# Shaping a helical minibinder against RaiA

An arginine at the end of the target's first strand marked one side of this site, offering both a positive charge and a long stem for other side chains to lie against. The target was the ribosome-associated translation inhibitor RaiA from Lentisphaerota, possibly a single domain of it, and the binder had 63 residues. All structures and outcomes here were computed predictions of binding, and none came from an experiment.

Target sequence: MDIIVSARHFDLSEALKVQAENAAHAALDDLTLKISSVRVVLDIQKNVHKADVVVAIKNNLVSASAETVGDMNKSIVDALDKAGVQARKYLEKKQDHRDRDSIKEDAPAAE

Starting binder: MEELIRYVMREAGDEEEDDETLFVYVYIAARRWLLRELGYELEPEILQSIAREVFREFMRRRN

The binder's second helix lay across the target's sheet, reaching that arginine, R8, and the target's V41, V54 and L61. Its third helix sat near target residues N59 to V62. Each step was compared with the reference, the best design up to that point.

## Step 1: E15D and Y27Q

E15D with Y27Q ranked worse. The shorter D15 kept the salt bridge to the target's R8 but no longer lay against it. Q27 preserved the hydrogen bond to the target's S63 while giving up the ring's packing against V54, L61 and S63. Lost packing at either position could explain the drop.

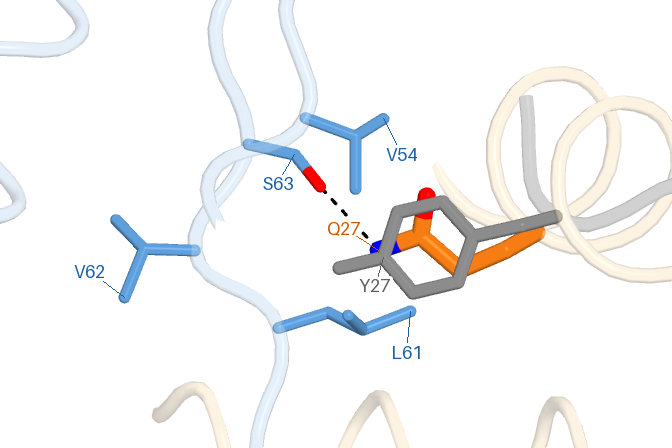
Y27Q beside the target's V54, L61, V62 and S63, with the old side chain gray, the new one orange and target residues blue. Throughout, dashed lines are the polar contacts of just the one model drawn; the text goes by what most predictions agree on, which may be fewer bonds.

## Step 2: E11A and E43Q

The ranking was about the same with E11A and E43Q, and the reference stayed. Position 11 bonded to the target's R8 through the backbone, which alanine also managed. Q43 exchanged a salt bridge with the target's K93 for a hydrogen bond to its E111.

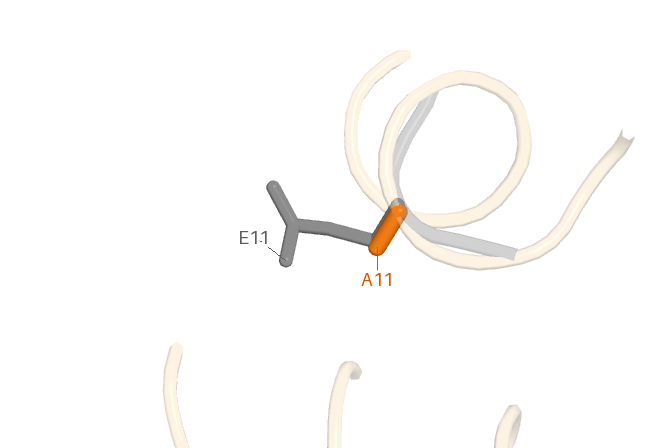
E11A, with no target residue near enough to draw.

## Step 3: D18M and E43D

D18M and E43D left the ranking essentially unchanged and were not kept. Neither residue at loop position 18 engaged the target consistently. The shorter D43 only grazed the target's K93, again suggesting that this salt bridge was dispensable.

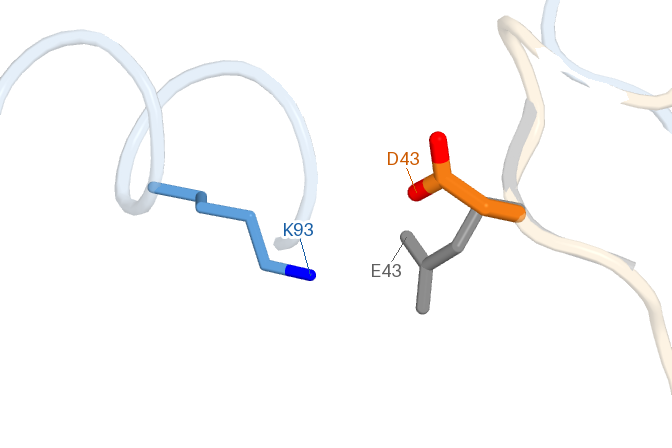
E43D and the target's K93.

## Step 4: A29E and L35I

A29E with L35I ranked better and became the reference. Where alanine had made no lasting contact, E29 formed a salt bridge to the target's R8, and the binder's Y25 gained a hydrogen bond to the target's S6. Position 35 stayed off the interface. The new charge pair was the likelier cause, although the edits were not separated.

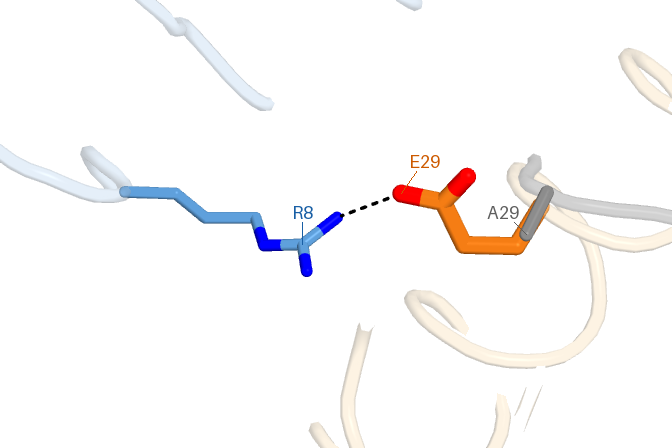
A29E and the target's R8.

## Step 5: D19E and R32K

With D19E and R32K, the design ranked worse. Position 19 had no regular partner before or after. Like the arginine, K32 paired with the target's D52 while sitting near the positive K50. However, the binder's Y27 and R31 lost hydrogen bonds to the target's S63 and S65, respectively, perhaps reflecting a small shift of the helix.

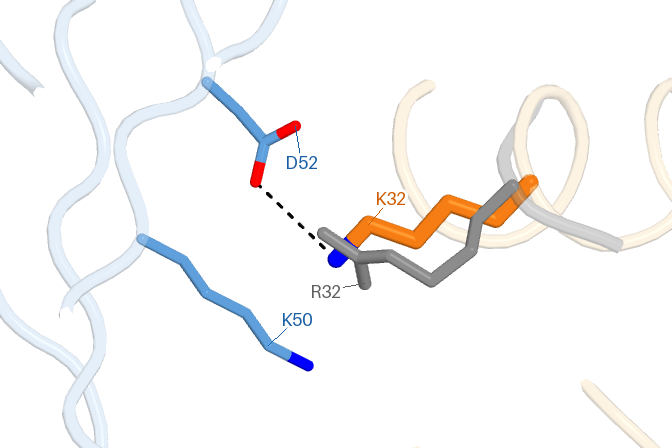
R32K with the target's K50 and D52.

## Step 6: E15K and Y27K

E15K plus Y27K ranked far worse. The binder could not be placed reliably, so its new contacts were unknown. Plausibly, K15 turned attraction to the target's R8 into repulsion, while K27 brought a charge to the hydrophobic V54 and L61, which the tyrosine had covered.

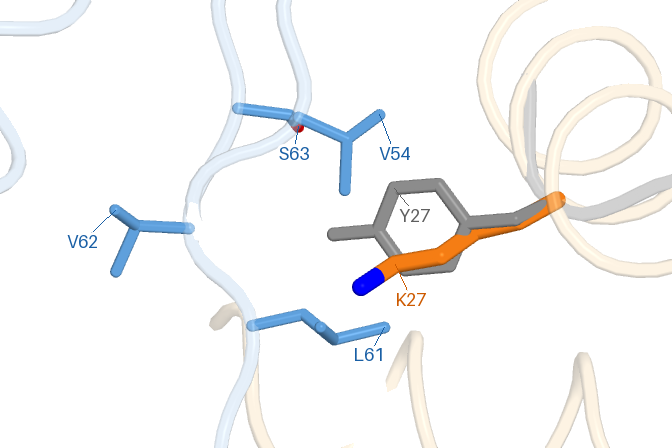
Y27K laid onto the earlier design's pose, near the target's V54, L61, V62 and S63.

## Step 7: Y27N and E45R

The pair Y27N and E45R ranked far worse. N27 still bonded to the target's S63 but left the tyrosine's packing undone, and the binder's R31, P44 and Q48 lost contacts along the same strand. Position 45 merely brushed the target's N60 and Y90 either way. A hydrogen bond alone seemed a poor substitute for the ring.

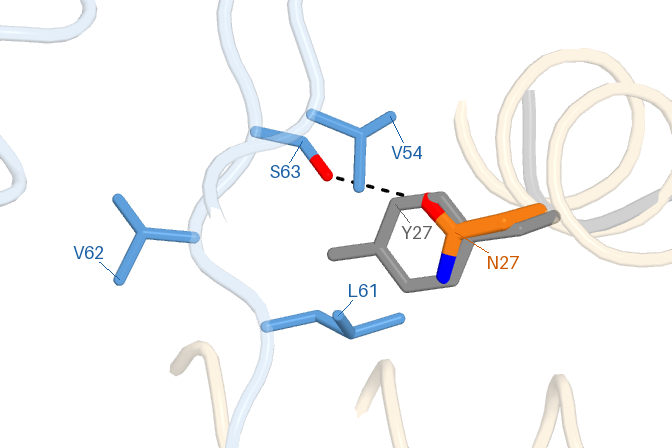
Y27N facing the target's V54, L61, V62 and S63.

## Step 8: Y27R and E43L

Y27R and E43L together ranked worse. R27 lay against the target's L61 and bonded to its backbone and to S63, but missed V54. L43 lost the salt bridge to the target's K93. The binder's T21, F23 and I28 also shed contacts, as though the helix sat less snugly.

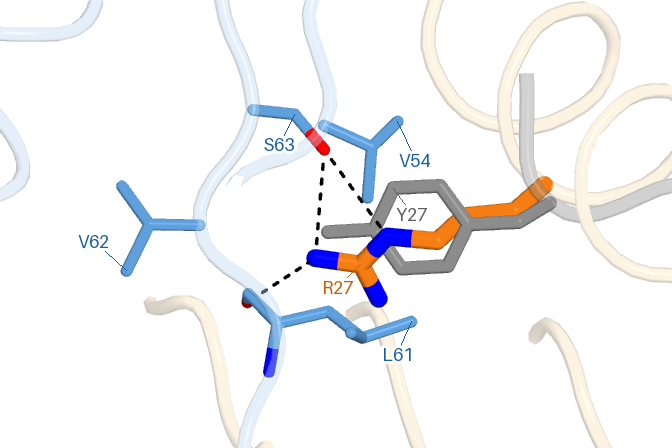
Y27R among the target's V54, L61, V62 and S63.

## Step 9: A12V and R52E

A12V with R52E ranked better, and both edits were carried forward in the new reference. Valine, like alanine, only skimmed the target's R8, and the binder's position 52 had no persistent contact in either form. The contacts did not explain the gain.

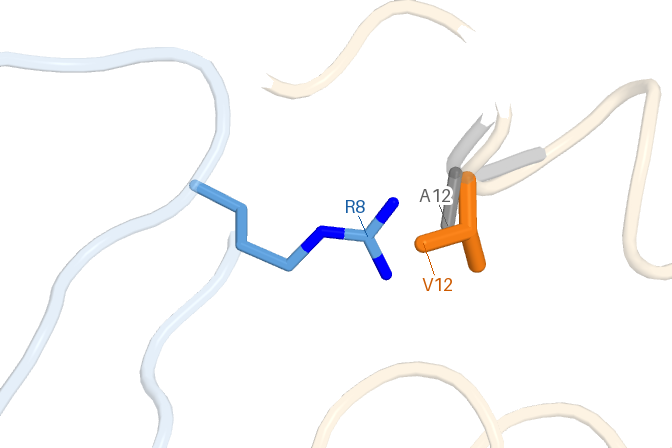
A12V and the target's R8.

## Step 10: F23Y and E43L

A worse ranking followed F23Y and E43L. Y23 rested against the target's L61 as phenylalanine had, while L43 traded the salt bridge with the target's K93 for a glancing contact. Since glutamine and aspartate had been tolerated at 43, the cost may have come from an exposed leucine there, or from the added hydroxyl at 23.

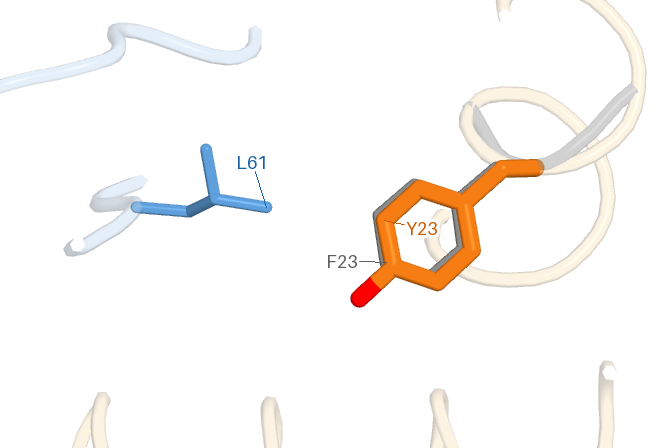
F23Y against the target's L61.

## Step 11: E29P and Q48E

Combining E29P and Q48E ranked far worse. Proline removed the salt bridge to the target's R8 and, lacking an amide hydrogen, probably strained the second helix. E48 kept the hydrogen bond to the target's L61 backbone and gained one to N60, but lost the one to N59. The binder's R31 and P44 also lost contacts.

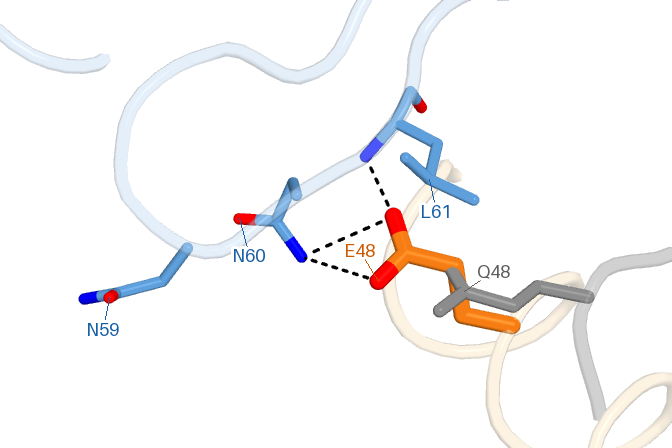
Q48E beside the target's N59, N60 and L61.

## Step 12: E43R and P44L

E43R with P44L ranked worse. R43 found no stable partner, replacing an acid that had paired with the target's K93. L44 leaned against the target's Y90, whereas proline had met V62. Proline often suits the start of a helix, so its loss may also have loosened the binder's third helix.

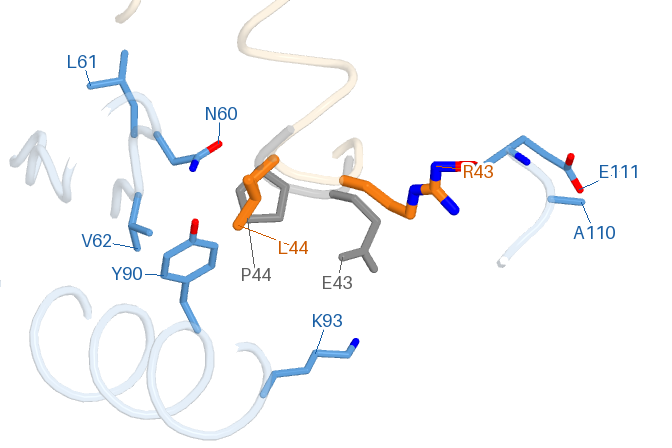
P44L and E43R with target residues including V62, Y90 and K93.

## Step 13: V24W and R31Y

The design carrying V24W and R31Y ranked far worse. W24 extended beyond the target's R39 to V54 and L61, while the binder's F23 lost contact with L61, suggesting crowding. Y31 lay against the target's S63 and A64 and bonded to the S63 backbone, but lacked the arginine's hydrogen bond to S65.

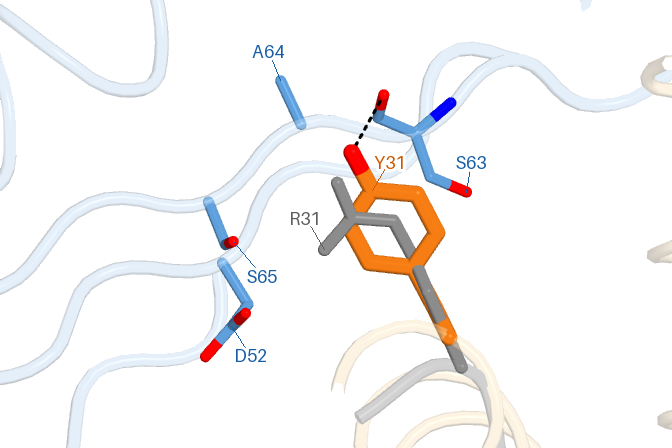
R31Y near the target's D52, S63, A64 and S65.

## Step 14: R32K and Q48W

R32K alongside Q48W ranked far worse. This time K32 lost the salt bridge to the target's D52 while remaining near the positive K50. W48 covered the target's N59, N60 and L61 but gave up the glutamine's hydrogen bonds to the backbone. The added bulk apparently did not repay the lost polar pairings.

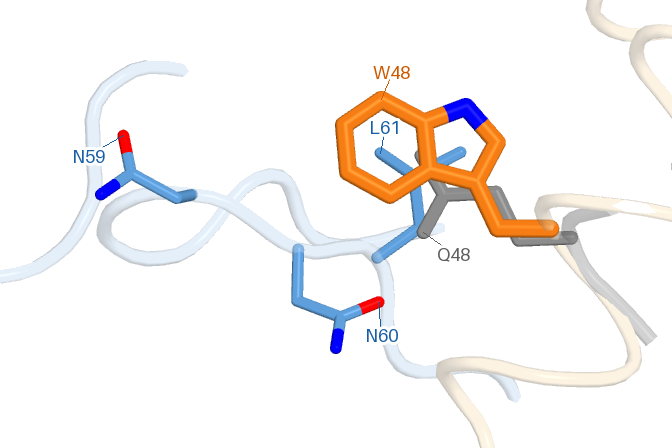
Q48W over the target's N59, N60 and L61.

## Step 15: R31H and P44V

With R31H and P44V, the result ranked far worse. The shorter H31 bonded to the target's S63 but no longer reached A64 or S65. V44 touched the target's N60 and Y90 as well as V62, yet the binder's Q48 lost its packing against L61, and Y27 switched its hydrogen bond from S63 to the L61 backbone. Either edit could have unsettled this strand's partners.

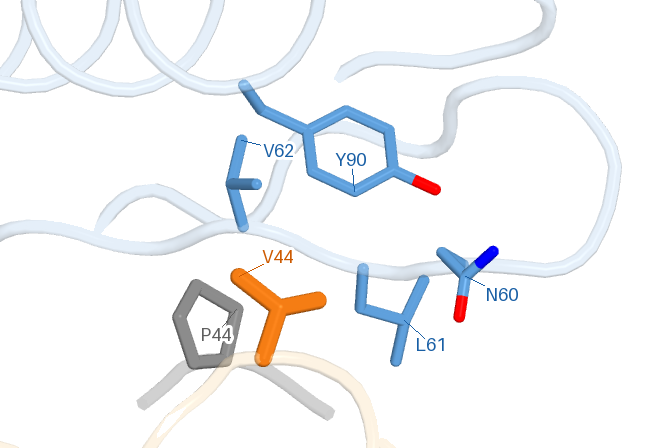
P44V with the target's N60, L61, V62 and Y90.

## Step 16: R6E and E29N

R6E and E29N ranked worse. The binder's position 6 remained outside the interface. Neutral, shorter N29 hardly reached the target's R8, and the binder's I28 lost contact with the target's V54. The missing salt bridge was the more direct explanation.

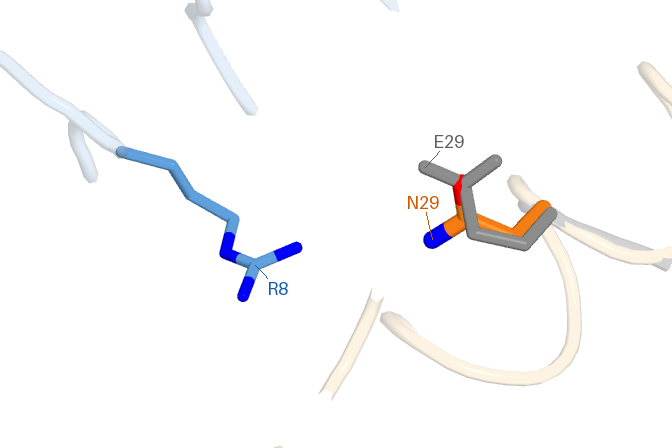
E29N and the target's R8.

## Step 17: R6E and Y25F

R6E with Y25F ranked level with the reference, which was retained. F25 lost the hydrogen bond to the target's S6 but lay against S6, R8 and V41, so the ring seemed to matter more than its hydroxyl. E6 again made no lasting contact, and its apparent harmlessness pointed to E29N as the previous step's problem.

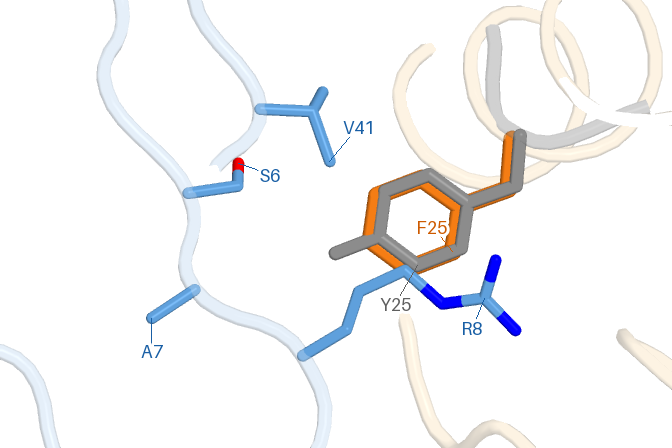
Y25F beside the target's S6, A7, R8 and V41.

## Step 18: E29K and L47F

E29K paired with L47F ranked far worse. K29 replaced the salt bridge with a positive charge near the target's R8 and K50, where repulsion would be expected. F47 lost the leucine's faint contact with the target's S63, and the binder's Y25 and Y27 lost their hydrogen bonds.

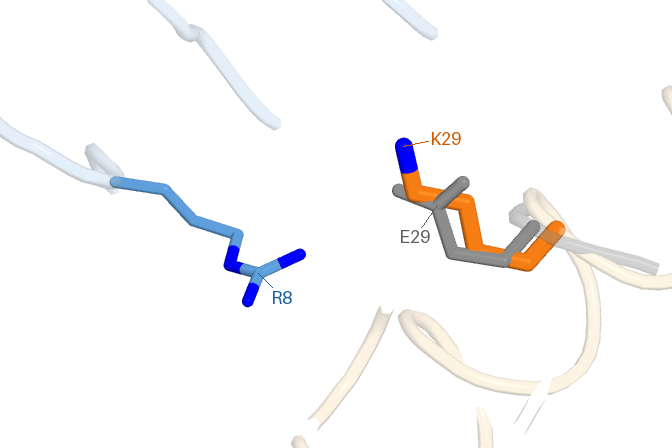
E29K and the target's R8.

## Step 19: E20Q and Y25K

E20Q and Y25K ranked far worse. Q20 reduced the salt bridge with the target's R39 to a hydrogen bond. K25 still lay along the target's R8, now bringing a like charge, and lost the tyrosine's contacts with S6 and V41. Both edits probably made the binder a poorer match for these arginines.

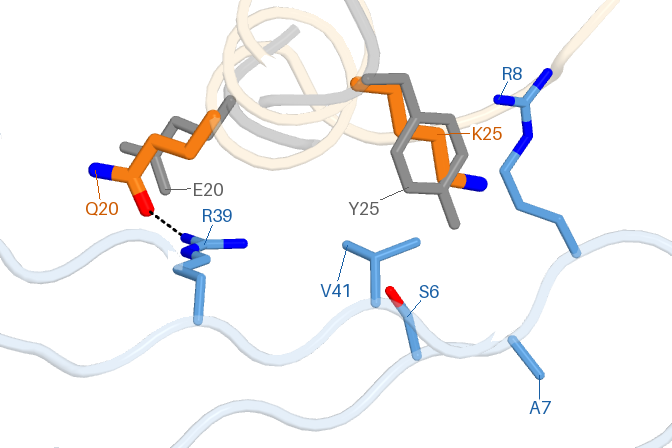
Y25K and E20Q with the target's S6, A7, R8, R39 and V41.

## The final design

The best design was the reference from step 9, carrying A12V, A29E, L35I and R52E. It ranked far better than the start, and its interface was predicted with confidence.

Final binder: MEELIRYVMREVGDEEEDDETLFVYVYIEARRWLIRELGYELEPEILQSIAEEVFREFMRRRN

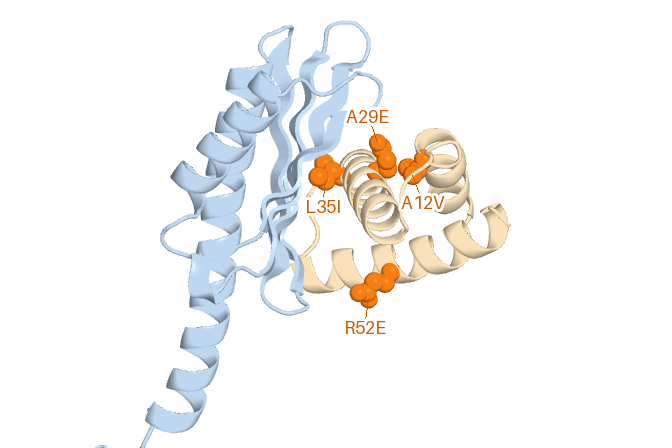
The final complex, with the target pale blue, the binder pale orange and side chains that differ from the start as orange spheres.

## What this target wants

The predictions favored a helix with hydrophobic side chains against the sheet and complementary charges around them, though paired edits left individual contributions uncertain. The binder's Y27 covered the target's V54 and L61 while bonding to S63, and every design replacing it ranked lower. Position 25 suited an aromatic ring, tyrosine or phenylalanine, against the target's R8 and V41. The binder's F23, V24 and I28 completed this layer.

Around it, the predictions favored glutamates at binder positions 15 and 29 for the target's R8, and at 20 for R39. They also favored arginine at 31 for the target's S63 to S65, arginine at 32 for D52, proline at 44 against V62, and glutamine at 48 for the N59 and L61 backbone. Position 11 tolerated alanine, and 43 tolerated glutamine or aspartate.

The features to avoid, by these predictions, were positive charge facing the target's R8, proline within the second helix, loss of the ring at 27, and bulky aromatics at 24, 31 or 48.